# Mutating an antibody Fv against a clostridial acyl carrier protein

The surface covered by this antibody is largely helical, with adjoining loops, and mixes exposed hydrophobic side chains with charged ones. It belongs to an acyl carrier protein from Clostridium. All structures and outcomes described here are computed predictions, and none is a measurement of binding.

Target sequence: MNGGNNMNELEKKYREVLAERLEIDATEIDMKKSFPYDYDIDSLDTVGIMMQLEREFTITLDKENVEKIANVEDLYNLLVNTIDANSSQEA

Starting Fv: VH: QVQLQQSGAELVRPGTSVKMSCKAAGYTSTHSAAGWIKQRPGHGLEWIGDILADVGFVNYNEKFKVKATLTADTSSVTAYMQLSSLTSEDSAIYYCTRGDPSHLGYWGQGTLVTVSA VL: DIVMTQSPSSLAMSVGQKVTLSCKSSQSLFDNPWGRNALAWYQQKPGQSPKMLVYFASTRASGVPDRFIGSGSGTDFTLTISSVQAEDLADYFCQQAIGLTITFGAGTKLELK

A model of the two together, with the target as the first chain:
Amino acid sequence: MNGGNNMNELEKKYREVLAERLEIDATEIDMKKSFPYDYDIDSLDTVGIMMQLEREFTITLDKENVEKIANVEDLYNLLVNTIDANSSQEA
Amino acid sequence: QVQLQQSGAELVRPGTSVKMSCKAAGYTSTHSAAGWIKQRPGHGLEWIGDILADVGFVNYNEKFKVKATLTADTSSVTAYMQLSSLTSEDSAIYYCTRGDPSHLGYWGQGTLVTVSA
Amino acid sequence: DIVMTQSPSSLAMSVGQKVTLSCKSSQSLFDNPWGRNALAWYQQKPGQSPKMLVYFASTRASGVPDRFIGSGSGTDFTLTISSVQAEDLADYFCQQAIGLTITFGAGTKLELK
């Protein structure tokens, strides 16, 4: 549990993007659920999600290995790591 | 019910370009891909590429990267394909598809392209 | 590139007979994270667009008669028509969709005696 909304703001926005793209309620997003098994989406759909995240966060995500992104948490970790890498690079 | 209506047959000369269209009716999702498939007698079905119009992503079969250009208009739910530098090898029926790229549920009626000197 | 090999290239059958069509891939189509076989079957009747029959190797598409049965996994897949009907005269194609690529088999032509 975070000490406030600041620790969850990135995840909250991530969940909102997913909910919009998957056309489901944000409360139905589960970080451990599988994109192909639980949400029935393929690699091209996952690229669509990634590109919406790129616009939302003004970043570039590596789409070359999209087939290795298995679940909601995998993509979230990629997002977090990309944001962190961009911050370090500008320092 | 989803219906994909493709533009009419084309009779064109070698070395020119042709642009065909595929308009979806009854389709409610703004995030689905539009795809294109080439069919020639004796060559079966060849996937050309897919476009995700809402995010501007185009996914080409390497074989067709130079030959084909995929575009779309999200407001009219219309996908387009342009074929350039036409040769007799480009004479074929071209189908558009929509739905999940891993299983293509919706197919247009096809656009016949004939390249003739 | 994944190569899809269909056999036989053609066959002729009588109404009511069981037909088994083969599709083999050069690589496994049962791949994580998918956890499903990324293999679909299509029917194309003369003068018509292809129509999806089966996806994920064994899931029958909506409105497809029960006589069409997809099976197999990994690299070896079959489409069985348990009792061929006159309207089943068509070409049959398998399709893989691993990652972002799509490849079709060369097809099997079904003719009725």

Binder residues carry the prefix H: (heavy chain) or L: (light chain) and are numbered sequentially along each chain. Residues without a prefix belong to the target. Each step mutates the current lead, initially the starting Fv, and is compared with it.

## 1. H:Pro101 to Ser

The first mutation is H:Pro101 to Ser in CDR-H3, where the proline rests against Leu44. It is expected to enhance affinity, and the variant becomes the current lead. Serine gives up Leu44 but hydrogen-bonds to Asp42 through both backbone and side chain, while L:Trp34 gains contact with Ser34. Proline has neither a backbone NH nor a hydroxyl, so the benefit probably comes from offering donors to a carboxylate.

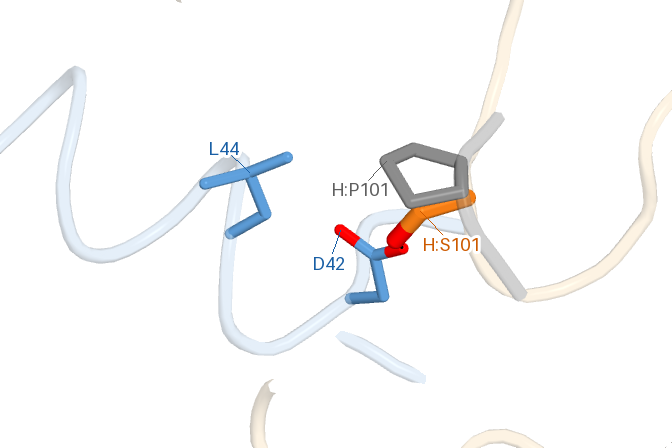
H:Pro101 to Ser beside Asp42 and Leu44, with the old side chain in gray, the new one in orange and target residues in blue. These views use one predicted model apiece and draw its polar contacts as dashes; the description keeps to bonds found in a majority of the models.

## 2. H:Ala33 to Asp, L:Phe56 to Trp and L:Leu100 to Arg

In CDR-H1, H:Ala33, which contacts Leu44, changes to Asp. In CDR-L2, L:Phe56, which grazes Pro36 and Asp40, changes to Trp. In CDR-L3, L:Leu100, which lies against Ser43, Leu44, Val47 and Val66, changes to Arg. The variant is predicted to bind far worse and is discarded. Its position on the target is too uncertain to assign contacts. Introducing charges against hydrophobic surface is a plausible cause, although no single mutation can be blamed.

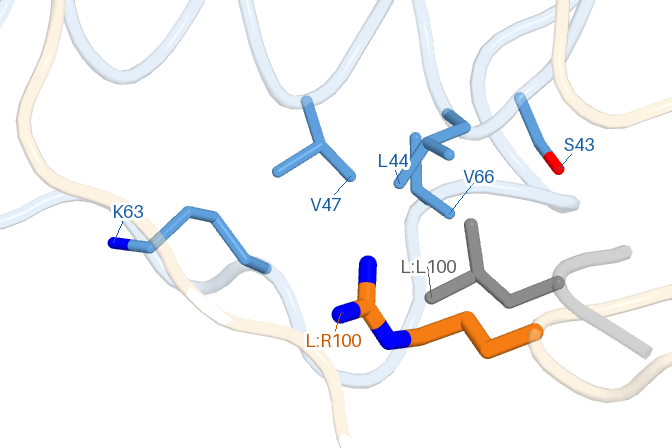
L:Leu100 to Arg, shown with Ser43, Leu44, Val47, Lys63 and Val66.

## 3. H:Asp100 to Lys, L:Trp34 to Tyr and L:Ile102 to Val

H:Asp100 of CDR-H3, which touches Asp42 and sits near the like charges of Asp40 and Asp45, becomes Lys. L:Trp34 of CDR-L1, lying on Ser34 and Tyr37, becomes Tyr, and L:Ile102 of CDR-L3, with no persistent contact, becomes Val. Together they are expected to help, and all three enter the current lead. The lysine forms a salt bridge with Asp45, leans on Asp40 and hydrogen-bonds to its backbone. The tyrosine keeps Ser34, and the valine makes no lasting contact. Turning repulsion into attraction is the likeliest explanation, though this step does not isolate it.

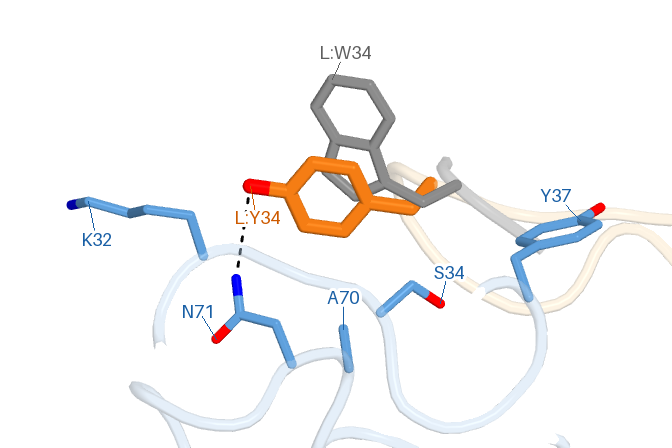
L:Trp34 to Tyr among Lys32, Ser34, Tyr37, Ala70 and Asn71.

## 4. L:Asp31 to Gly

This step changes L:Asp31 to Gly, removing a CDR-L1 side chain with no stable hold on the target. Predicted affinity is about the same, so the aspartate stays. Glycine makes no regular contact either, suggesting that this side chain contributes little here.

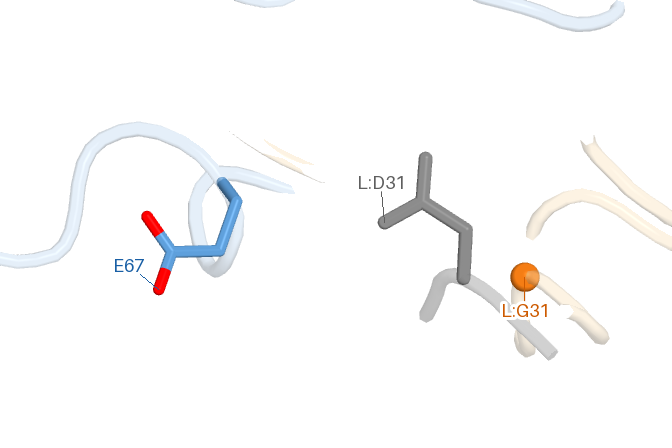
L:Asp31 to Gly, shown with Glu67.

## 5. L:Leu100 to Thr

L:Leu100 to Thr alters the residue spanning Ser43, Leu44, Val47 and Val66. The mutation is expected to reduce affinity and is not kept. Threonine still meets Ser43 and Leu44 but loses both valines. Being shorter and more polar, it probably leaves uncovered some of the hydrophobic surface that leucine buries.

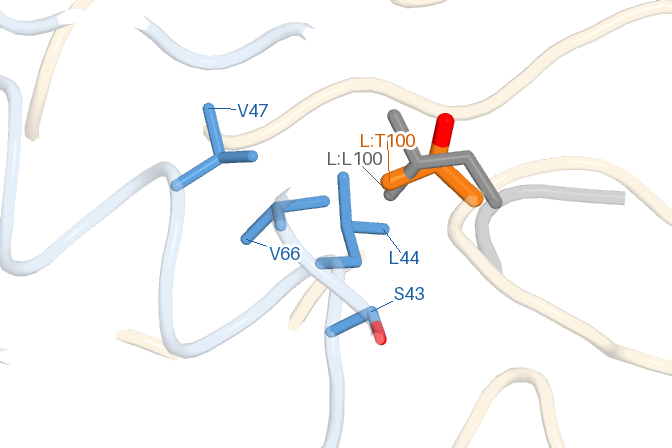
L:Leu100 to Thr against Ser43, Leu44, Val47 and Val66.

## 6. H:Tyr27 to Glu and L:Leu100 to Gly

H:Tyr27, a CDR-H1 residue without sustained target contact, changes to Glu, while L:Leu100, on the patch around Leu44 and Val47, changes to Gly. The pair is expected to hurt, leaving the current lead in place. Neither new residue engages the target consistently. Lost leucine packing would agree with step 5, although added negative charge near an acidic target may also count.

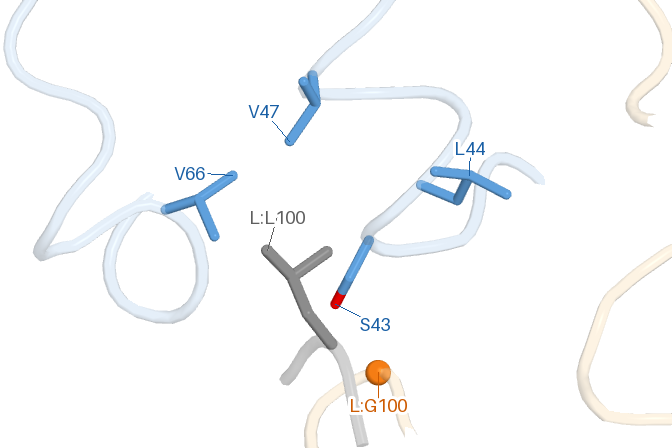
L:Leu100 to Gly, shown with Ser43, Leu44, Val47 and Val66.

## 7. H:Tyr27 to Gln

Here H:Tyr27, which has no regular partner on the target, changes to Gln alone. No appreciable change in affinity is predicted, and tyrosine is retained. Glutamine also stays out of the interface. The ring thus seems dispensable, which points toward the leucine as the main loss in step 6 without clearing the glutamate.

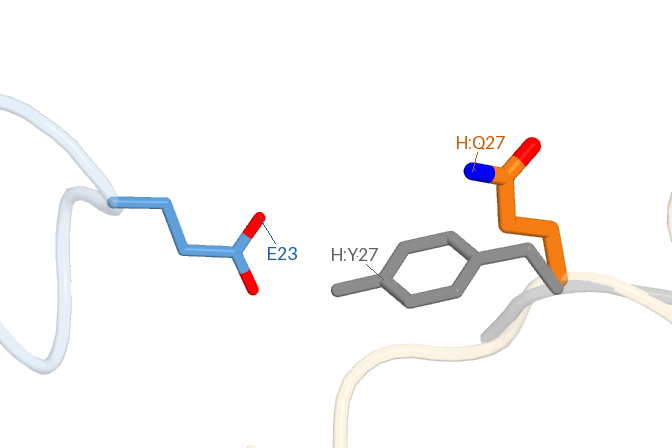
H:Tyr27 to Gln, shown with Glu23.

## 8. H:Asp54 to Glu and L:Tyr34 to Pro

H:Asp54 in CDR-H2, salt-bridged to Arg21, becomes Glu, and L:Tyr34, resting on Ser34, becomes Pro. This variant is predicted to bind worse and is set aside. The longer acid loses the salt bridge and lies near the like charge of Glu20, while proline only brushes Tyr37. Either a misplaced carboxylate or a CDR-L1 loop stripped of its aromatic side chain could account for the result.

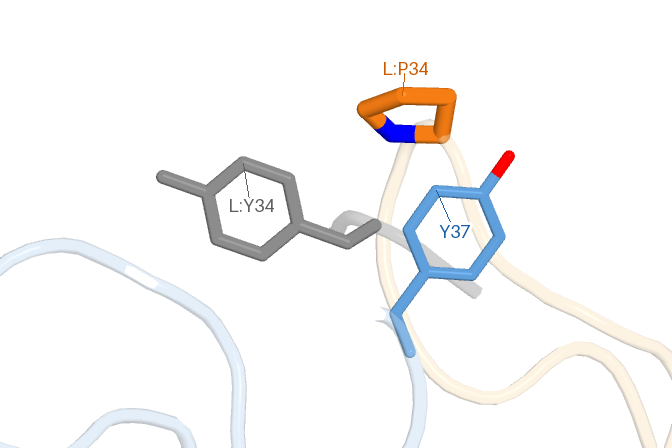
L:Tyr34 to Pro near Tyr37, with the old binder superimposed on the new pose.

## 9. H:Val55 to Ile, H:Lys100 to Tyr and H:Ser101 to Asn

H:Val55 of CDR-H2, in contact with Met51, changes to Ile. H:Lys100, which engages Asp40 and Asp45, changes to Tyr, and H:Ser101, whose backbone bonds to Asp42, changes to Asn. The combination is expected to reduce affinity sharply and is dropped. Isoleucine touches Gly48, Met51 and Arg55, with a backbone hydrogen bond to Arg55, and asparagine preserves the bond to Asp42. Tyrosine merely lies against Asp45. The additional packing apparently cannot offset the lost lysine interactions, though the three effects are not separable.

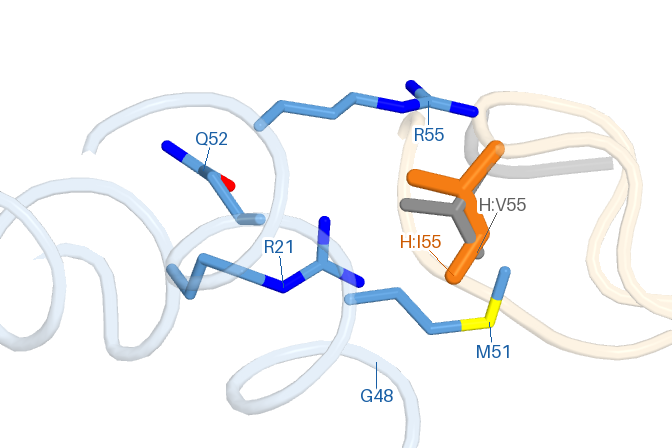
H:Val55 to Ile among Arg21, Gly48, Met51, Gln52 and Arg55.

## 10. H:Leu52 to Tyr and L:Tyr34 to Phe

This step pairs H:Leu52 to Tyr, at a CDR-H2 position touching Leu44, with L:Tyr34 to Phe, at a position touching Ser34. Weaker binding is predicted, so neither is adopted. The new tyrosine contacts Leu44 and Asp45 and hydrogen-bonds to Arg21 and Asp45, while phenylalanine meets Ser34, Tyr37, Ala70 and Asn71. These richer contacts do not explain the decline.

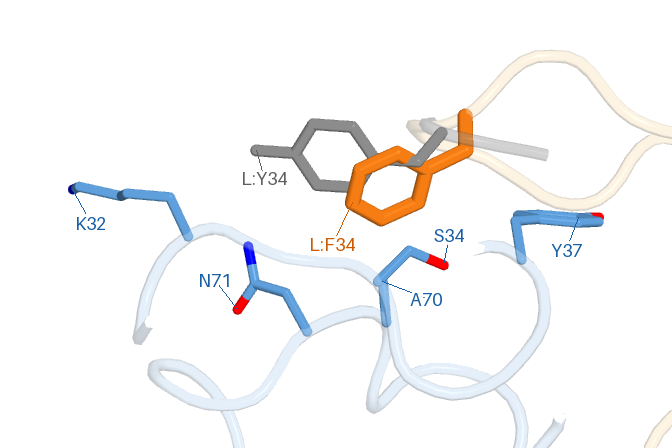
L:Tyr34 to Phe, shown with Lys32, Ser34, Tyr37, Ala70 and Asn71.

## 11. L:Asn32 to His

L:Asn32 to His replaces a CDR-L1 residue that skims Pro36 and Tyr37. The mutation is expected to make little difference, and the current lead stands. Histidine forms no lasting contact, so the asparagine's light touch is probably worth little.

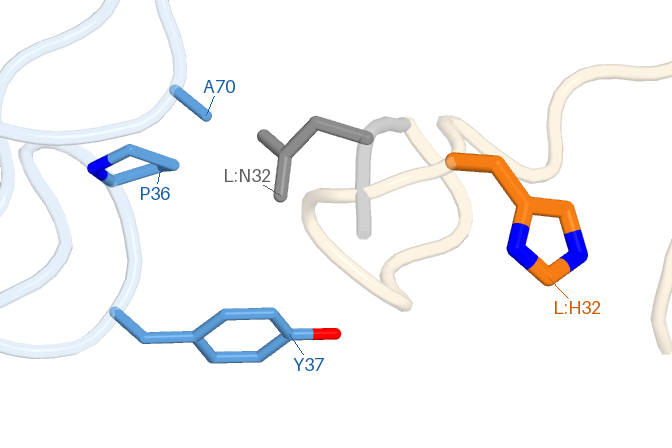
L:Asn32 to His near Pro36, Tyr37 and Ala70.

## 12. L:Gly35 to Tyr, L:Phe56 to Gln and L:Leu100 to Arg

L:Gly35 of CDR-L1, without a consistent contact in the current lead, becomes Tyr. L:Phe56, grazing Pro36, becomes Gln, and L:Leu100, on Ser43, Leu44, Val47 and Val66, becomes Arg. These mutations are expected to hurt and are not carried forward. Tyrosine only brushes Tyr37, and glutamine Pro36. Arginine keeps Ser43 and Val47 but loses Leu44 and Val66. Although it is not tested alone, the result again suggests that this patch prefers a hydrophobic partner.

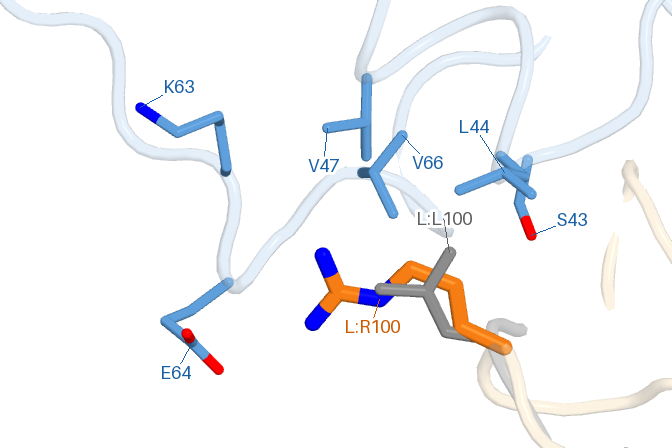
L:Leu100 to Arg beside Ser43, Leu44, Val47, Lys63, Glu64 and Val66.

## 13. H:Thr28 to Val and L:Arg36 to Lys

H:Thr28 in CDR-H1, which lacks a stable target contact, changes to Val. L:Arg36 in CDR-L1, which lies on Tyr37 and shares a backbone hydrogen bond with it, changes to Lys. The variant is predicted to bind better and becomes the current lead. Valine stays out of the interface, and lysine keeps the packing on Tyr37 without the hydrogen bond. The contacts offer no explanation for the gain, and neither mutation can be credited individually.

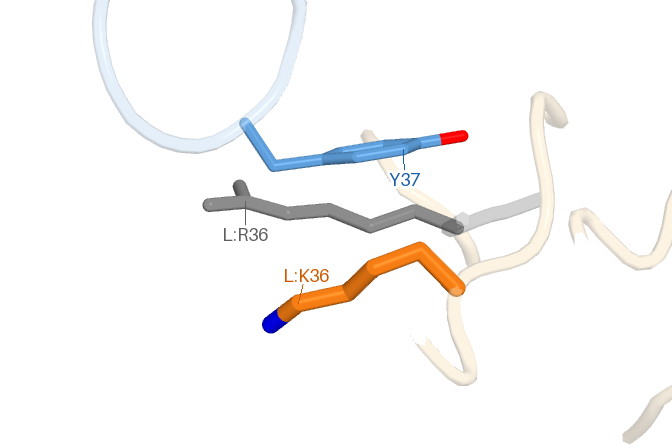
L:Arg36 to Lys next to Tyr37.

## 14. H:Phe57 to Ile

H:Phe57 to Ile changes a CDR-H2 residue covering Leu44, Val47 and Met51. Affinity is expected to fall, and phenylalanine stays. Isoleucine keeps Val47 and Met51 but misses Leu44, which H:Ala33 also loses. Gains elsewhere, H:Val55 on Gly48 and a hydrogen bond from H:Ser101 to Asp42, do not compensate. The broad ring probably spans this surface better than a smaller aliphatic group.

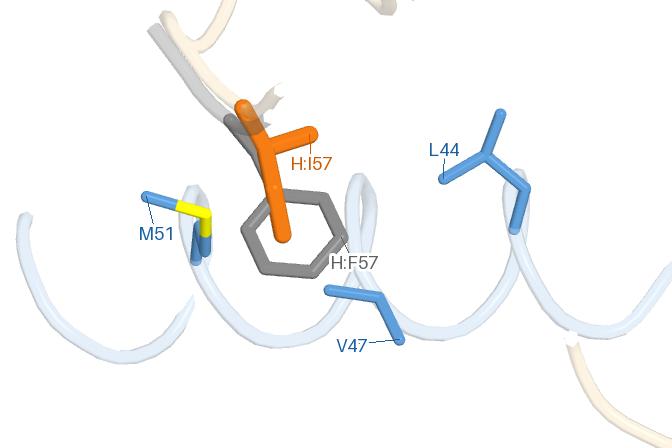
H:Phe57 to Ile over Leu44, Val47 and Met51.

## 15. H:Leu52 to Ile

H:Leu52, in contact with Leu44, changes to its isomer Ile. The predicted effect is essentially neutral, and leucine is kept. Isoleucine also touches Leu44, while H:Ser29 gains a hydrogen bond to Glu23 and H:His31 loses one to Glu20. Either branched shape seems adequate here.

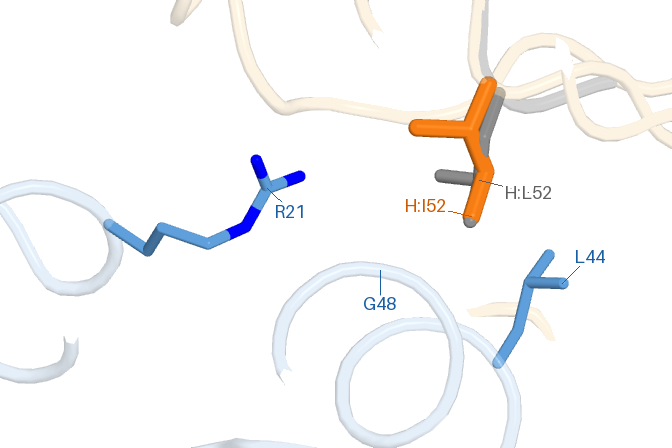
H:Leu52 to Ile, shown with Arg21, Leu44 and Gly48.

## 16. H:His31 to Tyr, H:Lys100 to Arg and L:Gly99 to Ser

H:His31 of CDR-H1, which lies against and hydrogen-bonds to Glu20 and Arg21, becomes Tyr. H:Lys100, partner of Asp40 and Asp45, becomes Arg, and L:Gly99 of CDR-L3, grazing Ser43 and Glu67, becomes Ser. The set is expected to reduce affinity and is not retained. Tyrosine keeps the packing and the bond to Glu20 but loses the bond to Arg21. Arginine forms salt bridges with both aspartates, serine meets Glu67, and hydrogen bonds appear from H:Ser29 to Glu23 and from the H:Ser102 backbone to Asp42. The lost Arg21 bond may matter, but the contacts mostly increase and give no clear cause.

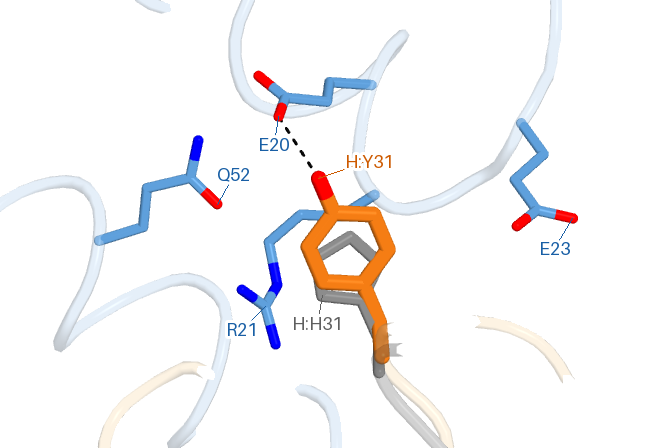
H:His31 to Tyr among Glu20, Arg21, Glu23 and Gln52.

## 17. H:Lys100 to Asn and H:Ser102 to Pro

Within CDR-H3, H:Lys100, engaged with Asp40 and Asp45, changes to Asn, and H:Ser102, lightly touching Asp42, changes to Pro. The variant is predicted to bind worse, so the current lead is unchanged. Asparagine has no steady partner, and although proline rests on Asp42, the hydrogen bonds from H:Ser101 to Asp42 and from H:His103 to Asp40 disappear. H:Tyr27 picks up Glu23 and L:Pro33 picks up Ala70. Removing the charge and constraining the backbone probably loosen the loop's hold on the aspartates.

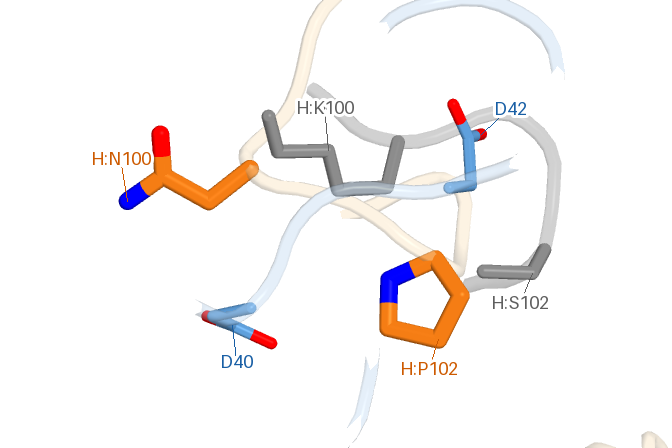
H:Lys100 to Asn and H:Ser102 to Pro near Asp40 and Asp42, with the old binder superimposed on the new pose.

## The resulting design and what the target favors

The best design overall comes from step 13. It carries H:Thr28 to Val, H:Asp100 to Lys, H:Pro101 to Ser, L:Trp34 to Tyr, L:Arg36 to Lys and L:Ile102 to Val. It is predicted to bind far better than the starting Fv, with a confidently modelled interface.

Final Fv: VH: QVQLQQSGAELVRPGTSVKMSCKAAGYVSTHSAAGWIKQRPGHGLEWIGDILADVGFVNYNEKFKVKATLTADTSSVTAYMQLSSLTSEDSAIYYCTRGKSSHLGYWGQGTLVTVSA VL: DIVMTQSPSSLAMSVGQKVTLSCKSSQSLFDNPYGKNALAWYQQKPGQSPKMLVYFASTRASGVPDRFIGSGSGTDFTLTISSVQAEDLADYFCQQAIGLTVTFGAGTKLELK

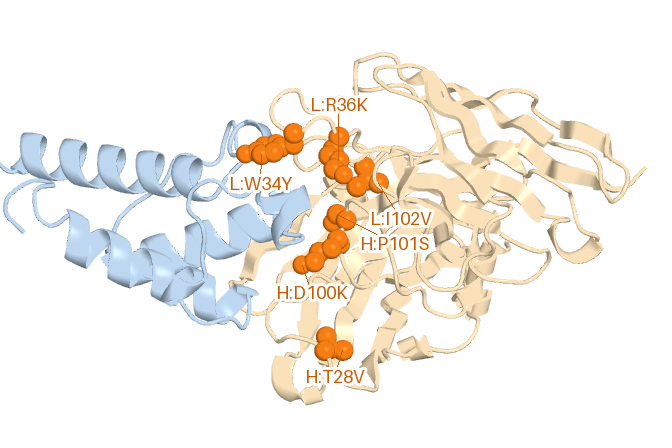
The final complex, with the target in pale blue, the binder in pale orange and side chains that differ from the start as orange spheres.

The predictions favor broad hydrophobic cover over Leu44, Val47, Met51 and Val66. L:Leu100 and H:Phe57 have the firmest support, since a single mutation to a smaller residue at either is expected to hurt. H:Ala33, H:Val55 and leucine or isoleucine at position 52 of the heavy chain add to this cover.

For Asp40, Asp42 and Asp45, the predictions favor positive charge and hydrogen-bond donors, supplied by H:Lys100, H:Ser101 and H:His103. Only the serine's benefit is isolated, and the variant with arginine in place of the lysine is predicted to bind worse amid other changes. At the edges, the favored design sets H:His31 against Glu20 and Arg21 and the short acid H:Asp54 against Arg21. Tyr37 is surrounded by L:Asp31, L:Tyr34, L:Lys36 and L:Phe56, although the aspartate appears replaceable, and the hydrogen bond from L:Tyr34 to Asn71 argues for keeping its hydroxyl.

The predictions disfavor small or charged replacements for the large residues on the hydrophobic patch and, more tentatively, an acid or a proline facing the aspartates. They also caution against judging a mutation by its added contacts, since several variants gain contacts and are still expected to bind worse.